The surface this binder covers on ribosome-binding factor A from Atribacterota is mainly one face of a helix near the C-terminus, where nonpolar side chains run between charged ones, next to a β-sheet. Every structure here is computed, and every effect on binding is a prediction rather than a measurement.

Target sequence: MKEQRVERVAELIKREVSIILLSRVRDPRLKRFTITRVKVSQDLRQAKVFIYFPEGDKEEKYQALQKATGFIKSELALRLRIKFMPEIVFVIDDTMEKAFQVVELLNQMERKEDGSEKGDN

Starting design, a helical minibinder of 88 residues: SIKMARKKLKKKIDKFIKKVGGYLDLLAEPGAEPAHKGFHKKLFKRITKAAKKLVKQAKKLGLDEDVQRLNDLLDRLDEVYKAVLEPQ

Folding the sequences together gives this model.
């Protein structure tokens, strides 16, 4: 019961924060993003919103998110009509950045292996 | 020289294990539901292929400890794939 409520709140937050960022937040630094997941605490007091930005300075994006958090929370309260609004905490999701670093490494290795593999034998 | 080749390969393996390990750490985070699973599945295939080639090279140069480290990574790749990327 608690787990299902937590998951439902997380899904609602994920959807509505995406809409708010796309339609109501005017900061150009926050225009291209993906919300990758939302984790809501068991007591429903905190929601961590994991967000990925494909380009730009991560620290600048994080600072812009911090400035917008109050506005986003206010917009959520109007849209969700829930009596208890969790604290919204944004977290930069590095998973895709790490994935791209691995892609870069593999690209480098594949170029050298094409030459080295033929030369080794 | 063989000593130079072993040193270069060991450095390459260290970098590979570190980068892939860091990626796997984030992807395997408890409660993770990563977006872009198709992308990750394709990347896992590339990583597996590269790891197996490094195993062959490490065996050729007698780097037995590094072979074990790479096999451990391959086992981890399989575990993470099944836990996070395969549908239930």
């Amino acid at each position: 019961m608690k787990e299902q409520r937590v998951e439902r709140v997380a899904e609602l937050i994920k959807r509505e924060v995406s809409i708010i960022l796309l339609s109501r937040v005017r900061d150009p630094r926050l225009k291209r993003f993906t919300i990758t997941r939302v984790k809501v605490s068991q007591d429903l007091r905190q929601a961590k919103v994991f967000i990925y930005f494909p380009e730009g300075d991560k620290e600048e994006k994080y600072q812009a998110l911090q400035k917008a958090t109050g506005f986003i929370k206010s917009e959520l309260a109007l849209r969700l009509r829930i009596k208890f609004m969790p604290e919204i905490v944004f977290v930069i999701d590095d998973t895709m950045e790490k994935a791209f670093q691995v892609v870069e490494l593999l690209n480098q290795m594949e170029r050298k292996e094409d030459g080295s593999e033929k030369g080794d034998n | 020289s063989i000593k130079m080749a072993r040193k270069k390969l060991k450095k390459k393996i260290d970098k590979f294990i570190k980068k892939v390990g860091g990626y796997l750490d984030l992807l395997a985070e408890p409660g993770a539901e990563p977006a872009h699973k198709g992308f990750h599945k394709k990347l896992f295939k590339r990583i597996t292929k590269a790891a197996k080639k490094l195993v062959k090279q490490a065996k050729k140069l007698g780097l037995d400890e590094d072979v074990q480290r790479l096999n451990d990574l391959l086992d981890r790749l399989d575990e993470v794939y099944k836990a996070v990327l395969e549908p239930q």

The binder's first two helices lie against target residues from Asp94 to Glu113. Below, edited residues always belong to the binder, and the partners they contact belong to the target.

Trial 1, p.Leu26Ala, shortens a helix 1 leucine that rests on Asp94, Thr95 and Lys98. The edit is predicted to be tolerated, without gain, and the starting design remains the current lead. Alanine keeps only Thr95 but adds a backbone hydrogen bond to it, which may offset the lost packing.

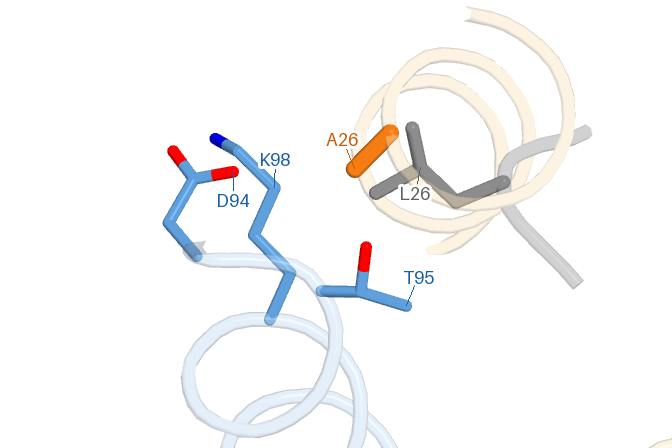
The p.Leu26Ala edit, old side chain gray and new orange, with target Asp94, Thr95 and Lys98 in blue. In every panel, a dashed line is a polar contact in that particular model; some don't hold up in repeat predictions, and the text doesn't count them.

Trial 2 is p.Leu26Ala + p.Pro30Ala + p.His36Phe. Besides the same leucine, it replaces Pro30, which grazes Lys39 from helix 1, and His36, which meets Met96 from helix 2. It comes out ahead in the prediction and becomes the current lead. Ala26 repeats its hydrogen bond and Phe36 keeps Met96. Binder Ala30 and Glu29 now reach Phe50 on the sheet, and binder Val20 reaches Val102. Removing proline may let the helix end settle, though neither new edit is tested alone.

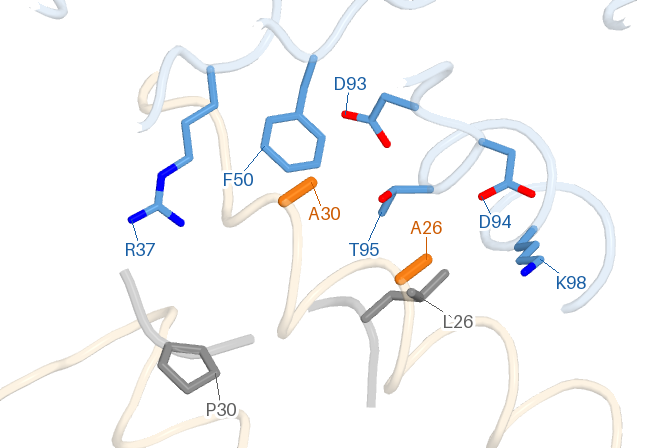
The p.Leu26Ala + p.Pro30Ala edits near target Phe50, Asp93 and Thr95.

Trial 3 is p.Leu27His + p.Glu33Met + p.Arg46Met. Leu27 in helix 1 contacts Thr95, and loop residue Glu33 skims Thr36. Arg46 in helix 2 lies on Leu106, hydrogen-bonds to Asn107 and forms a salt bridge with Glu110. Predicted affinity is about level, and nothing is kept. His27 and Met33 preserve the old contacts, while Met46 retains only Leu106. Binder Ala26 loses its hydrogen bond and binder Lys53 its packing on Glu113. The arginine's polar links appear dispensable.

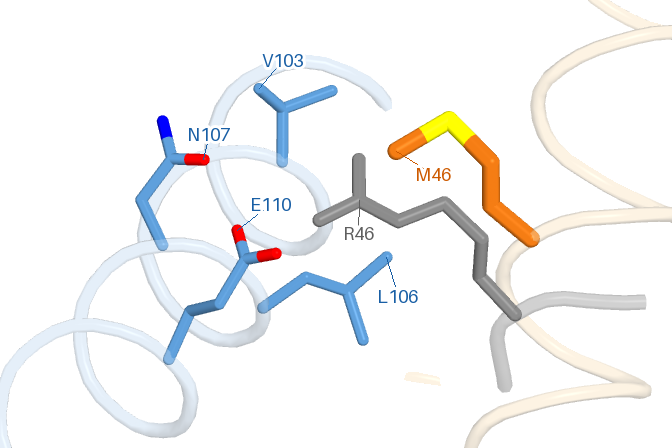
The p.Arg46Met edit beside target Leu106, Asn107 and Glu110.

Trial 4, p.Ala26Leu + p.Leu27Gln, alters neighbours that both sit on Thr95. The modelled interface deteriorates, and the pair is dropped. Leu26 touches Lys98 instead, Gln27 finds no lasting partner, and binder Val20 and Lys53 lose packing. Releasing Thr95 is the likely cost.

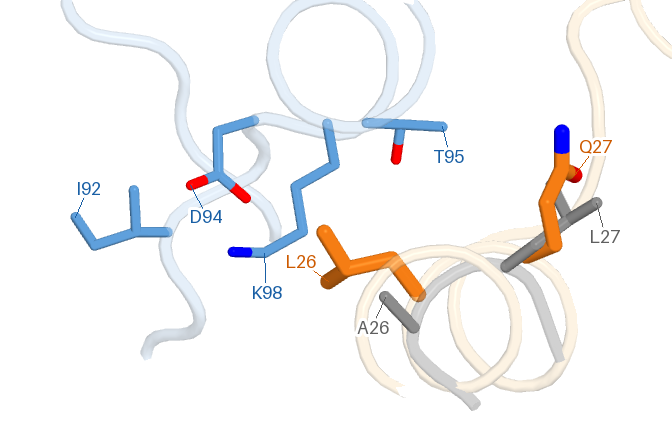
The p.Ala26Leu + p.Leu27Gln edits with target Asp94, Thr95 and Lys98.

Trial 5 is p.Glu29Lys + p.His40Tyr + p.Arg46His. Glu29 in helix 1 lies on Phe50, His40 in helix 2 brushes Thr95 and Met96, and Arg46 spans Leu106, Asn107 and Glu110. The result ties by the score, leaving the current lead in place. Lys29 keeps Phe50, Tyr40 settles on Thr95 and Met96, and binder Phe36 gains Tyr52, but His46 hardly reaches Leu106. Gains and losses may cancel.

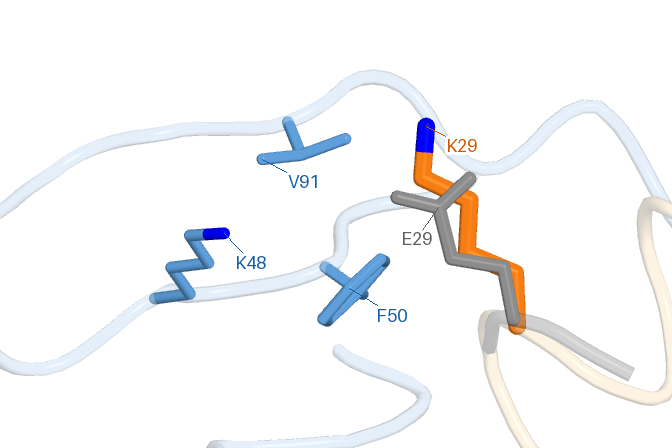
The p.Glu29Lys edit near target Lys48, Phe50 and Val91.

Trial 6, p.Lys19Leu, replaces a helix 1 lysine lying against Leu105. It is predicted to be neutral and is not adopted. Leucine makes the same contact, suggesting that lysine's hydrocarbon stem already suffices.

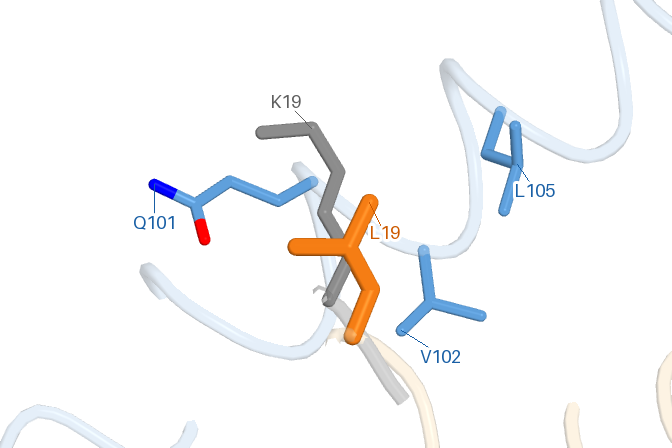
The p.Lys19Leu edit with target Gln101, Val102 and Leu105.

In trial 7, p.Gly22Tyr adds a ring where helix 1 only skirts Lys98. Predicted affinity hardly moves, so glycine stays. Tyrosine does lean on Lys98, but this flexible partner may offer little burial.

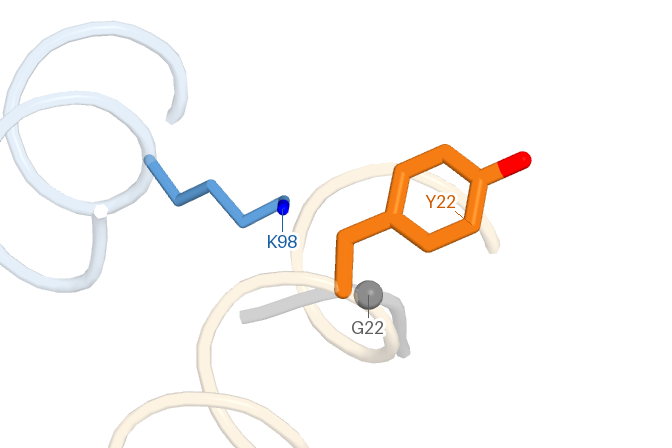
The p.Gly22Tyr edit beside target Lys98.

Trial 8, p.Val84Glu, changes a helix 3 valine with no persistent target contact. The design is superior by the score and becomes the current lead. Glu84 forms a salt bridge with Arg37 on the sheet. The edit stands alone, so the gain belongs to it, probably through this charge pairing.

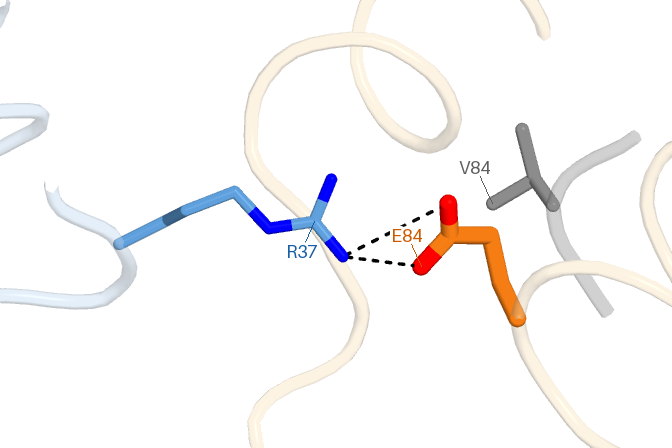
The p.Val84Glu edit with target Arg37.

Trial 9 is p.Leu27Val + p.Ala30Arg. Leu27 touches Thr95, and Ala30 now nestles against Phe50 and Asp93. The pair comes out behind in the prediction and is discarded. Arg30 keeps Phe50 and adds salt bridges to Asp93 and Asp94, a hydrogen bond to Thr95 and a backbone hydrogen bond to Arg37. Yet Val27 and binder Tyr23 and Ala26 all loosen their hold on Thr95, and binder Val20 leaves Val102. Fitting the long arginine may displace helix 1.

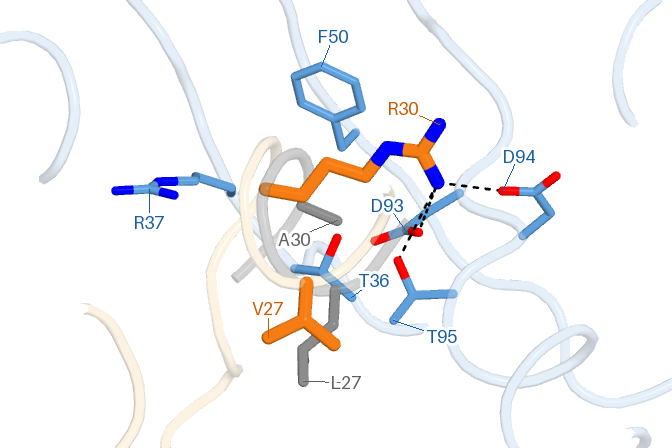
The p.Leu27Val + p.Ala30Arg edits among target Arg37, Phe50, Asp93, Asp94 and Thr95.

Trial 10 is p.Lys19Leu + p.Glu29Trp + p.Glu84Trp. Lys19 meets Leu105, Glu29 lies on Phe50 and now pairs with Lys39, and Glu84 pairs with Arg37. Predicted affinity is lower, and the current lead stands. The new residues keep those partners, but the salt bridges vanish. Since p.Lys19Leu alone is neutral, the tryptophans probably fail to make up for the lost charges.

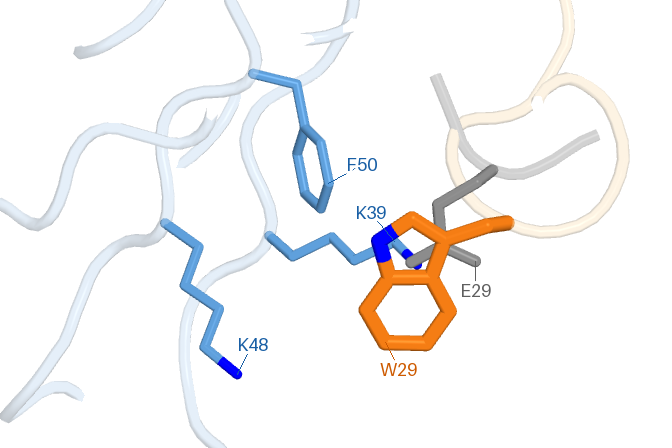
The p.Glu29Trp edit beside target Lys39, Lys48 and Phe50.

Trial 11, p.Gly22Glu + p.Glu33Gln, changes the glycine near Lys98 and the loop glutamate that lightly touches Thr34, Ile35 and Thr36. The modelled interface improves, and both edits enter the current lead. Glu22 only grazes Lys98 and Gln101, whereas Gln33 fits against Thr34, Thr36 and Tyr52. A neutral amide may be easier to bury there than a carboxylate, although neither edit is isolated.

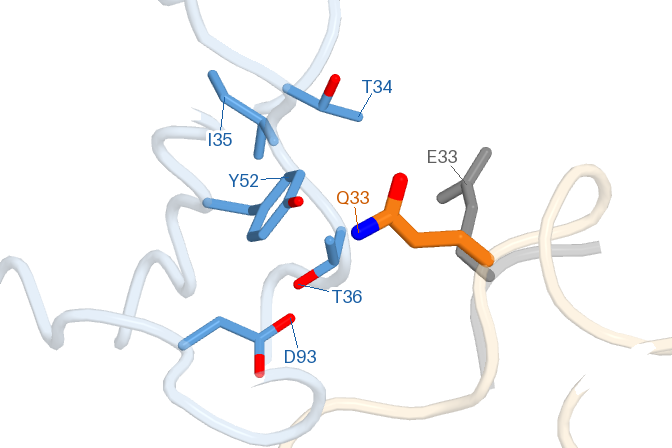
The p.Glu33Gln edit with target Thr34, Thr36 and Tyr52.

Trial 12 is p.Tyr23Glu + p.Phe36Leu + p.Arg46His. Tyr23 in helix 1 covers Thr95, Lys98, Ala99 and Val102, Phe36 bridges Tyr52 and Met96, and Arg46 holds Leu106, Asn107 and Glu110. The set is predicted to be damaging and is left behind. Glu23 hydrogen-bonds to the Ala99 backbone but loses Thr95, Leu36 loses Tyr52, and His46 scarcely meets Leu106. Binder Phe39 and Leu43 also leave Val103. As trial 5 tolerates His46, the missing aromatic rings are the likelier cause.

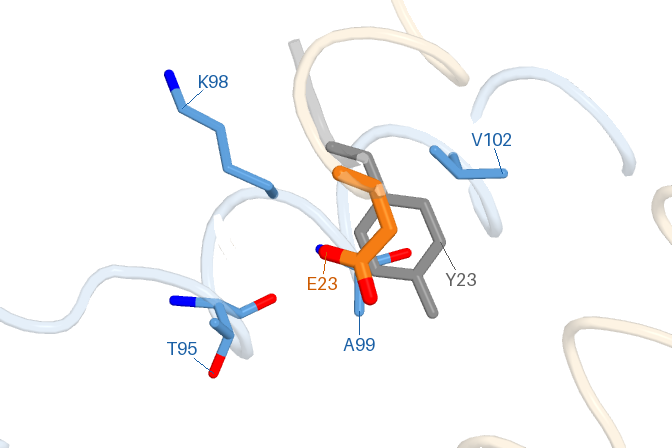
The p.Tyr23Glu edit against target Thr95, Lys98, Ala99 and Val102.

Trial 13, p.Lys12Glu + p.Tyr23Val + p.Leu27Ala, stays within helix 1, where Lys12 meets Met109, Tyr23 covers the same patch and Leu27 contacts Thr95. It is inferior by the score and is not retained. Val23 keeps just Lys98 and Val102, while Glu12 and Ala27 make only glancing contact. Binder Lys19 gains a hydrogen bond to Gln101, but binder Leu43 loses Val103. Thinner packing plausibly explains the decline.

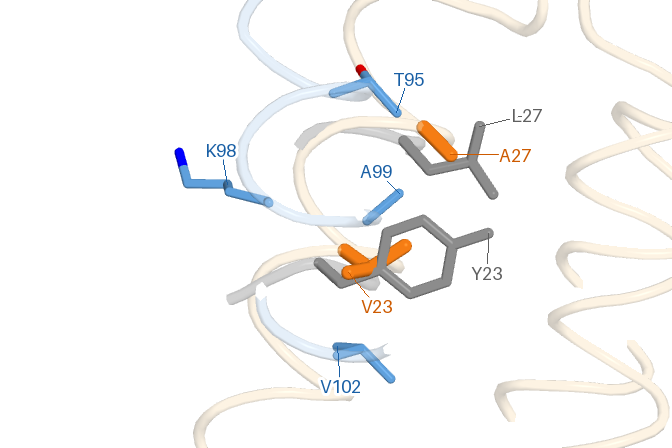
The p.Tyr23Val + p.Leu27Ala edits with target Thr95, Lys98, Ala99 and Val102.

Trial 14, p.Ile47Leu, reshapes a helix 2 side chain resting on Val102. It comes out level in the prediction, and isoleucine stays. Leu47 also reaches Leu106, and binder Leu43 gains Val102. The contacts do not explain why this brings no benefit.

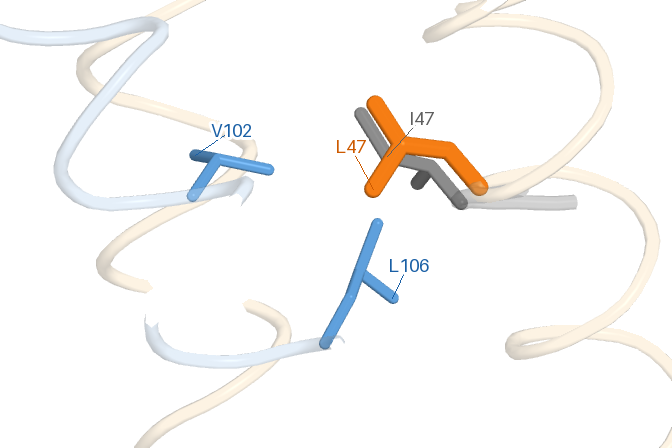
The p.Ile47Leu edit near target Val102 and Leu106.

Trial 15 is p.Ala30Ser + p.Gln33Ser. Ala30 sits on Phe50 and Asp93, and Gln33 on Thr34, Thr36 and Tyr52. Predicted affinity is far lower, and both edits are rejected. Ser30 keeps its packing and adds hydrogen bonds to Asp93 and Thr95, but Ser33 merely brushes Thr36, and binder Phe39 loses Val103. Lost loop packing, the cost of burying a hydroxyl at position 30, or both could be responsible.

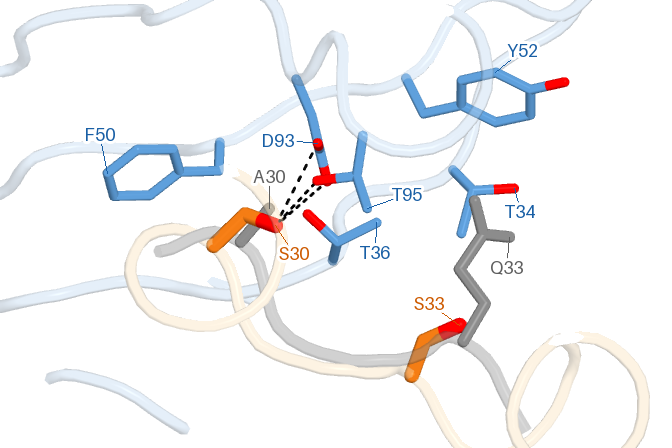
The p.Ala30Ser + p.Gln33Ser edits among target Thr36, Phe50, Tyr52, Asp93 and Thr95.

Trial 16, p.Phe39Ile + p.Leu54Tyr, alters helix 2, where Phe39 covers Met96, Ala99, Phe100 and Val103, and Leu54 meets Met109. The pair is predicted to be tolerated but does not replace the current lead. Ile39 retains only Met96, and Tyr54 keeps Met109 while binder Phe16 loses it. Why so much lost packing costs so little is unclear.

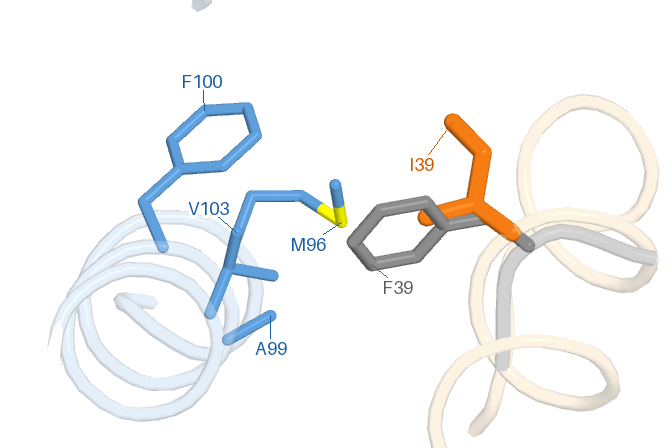
The p.Phe39Ile edit with target Met96, Ala99, Phe100 and Val103.

Trial 17, p.Leu27Val, trims the leucine on Thr95. Predicted affinity is essentially unchanged, and leucine stays. Valine still reaches Thr95, though binder Tyr23 no longer does. This points to Arg30, alone or together with valine, as the problem in trial 9.

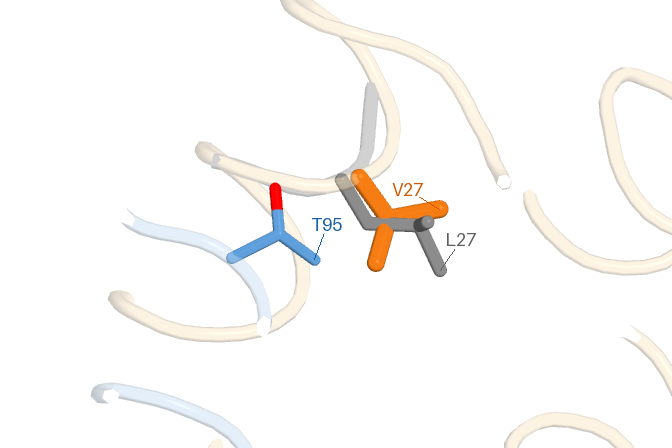
The p.Leu27Val edit beside target Thr95.

The best design overall is that of trial 11, carrying p.Gly22Glu + p.Leu26Ala + p.Pro30Ala + p.Glu33Gln + p.His36Phe + p.Val84Glu. It comes out far ahead of the start in the prediction, and its interface is modelled with confidence.

Final sequence: SIKMARKKLKKKIDKFIKKVGEYLDALAEAGAQPAFKGFHKKLFKRITKAAKKLVKQAKKLGLDEDVQRLNDLLDRLDEVYKAELEPQ

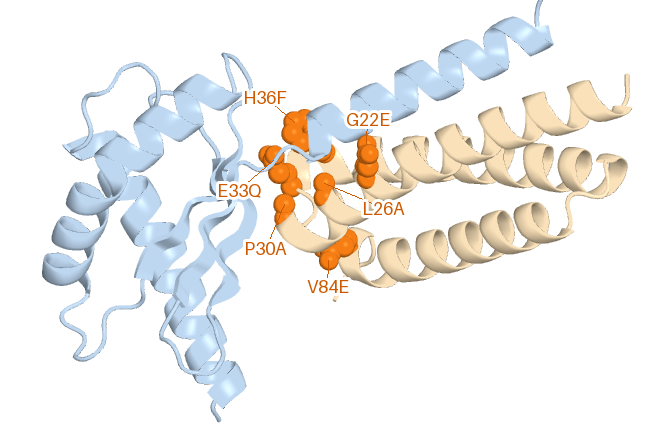
The final complex, target pale blue and binder pale orange, with side chains that differ from the start as orange spheres.

The predictions favor a binder that holds the target helix while reaching onto the sheet. Along the helix, they favor aromatic rings at binder positions 23 and 36, with alanine at 26 and a medium-sized side chain at 27 against target Thr95. Toward the sheet, they favor a small nonpolar residue at 30 against target Phe50, glutamine at 33 against target Thr34, Thr36 and Tyr52, and glutamate at 84 opposite target Arg37. Only the glutamate's benefit is isolated; the other preferences are inferred from combined edits.

Binder positions 19, 39, 46, 47 and 54 appear more permissive, and extra packing from 22 or 47 brings no predicted gain. The predictions disfavor combinations that loosen the hold on target Thr95, shrink binder Tyr23 or Gln33, swap the salt-bridging glutamates for tryptophan, or put a polar side chain at 30, even when new hydrogen bonds form.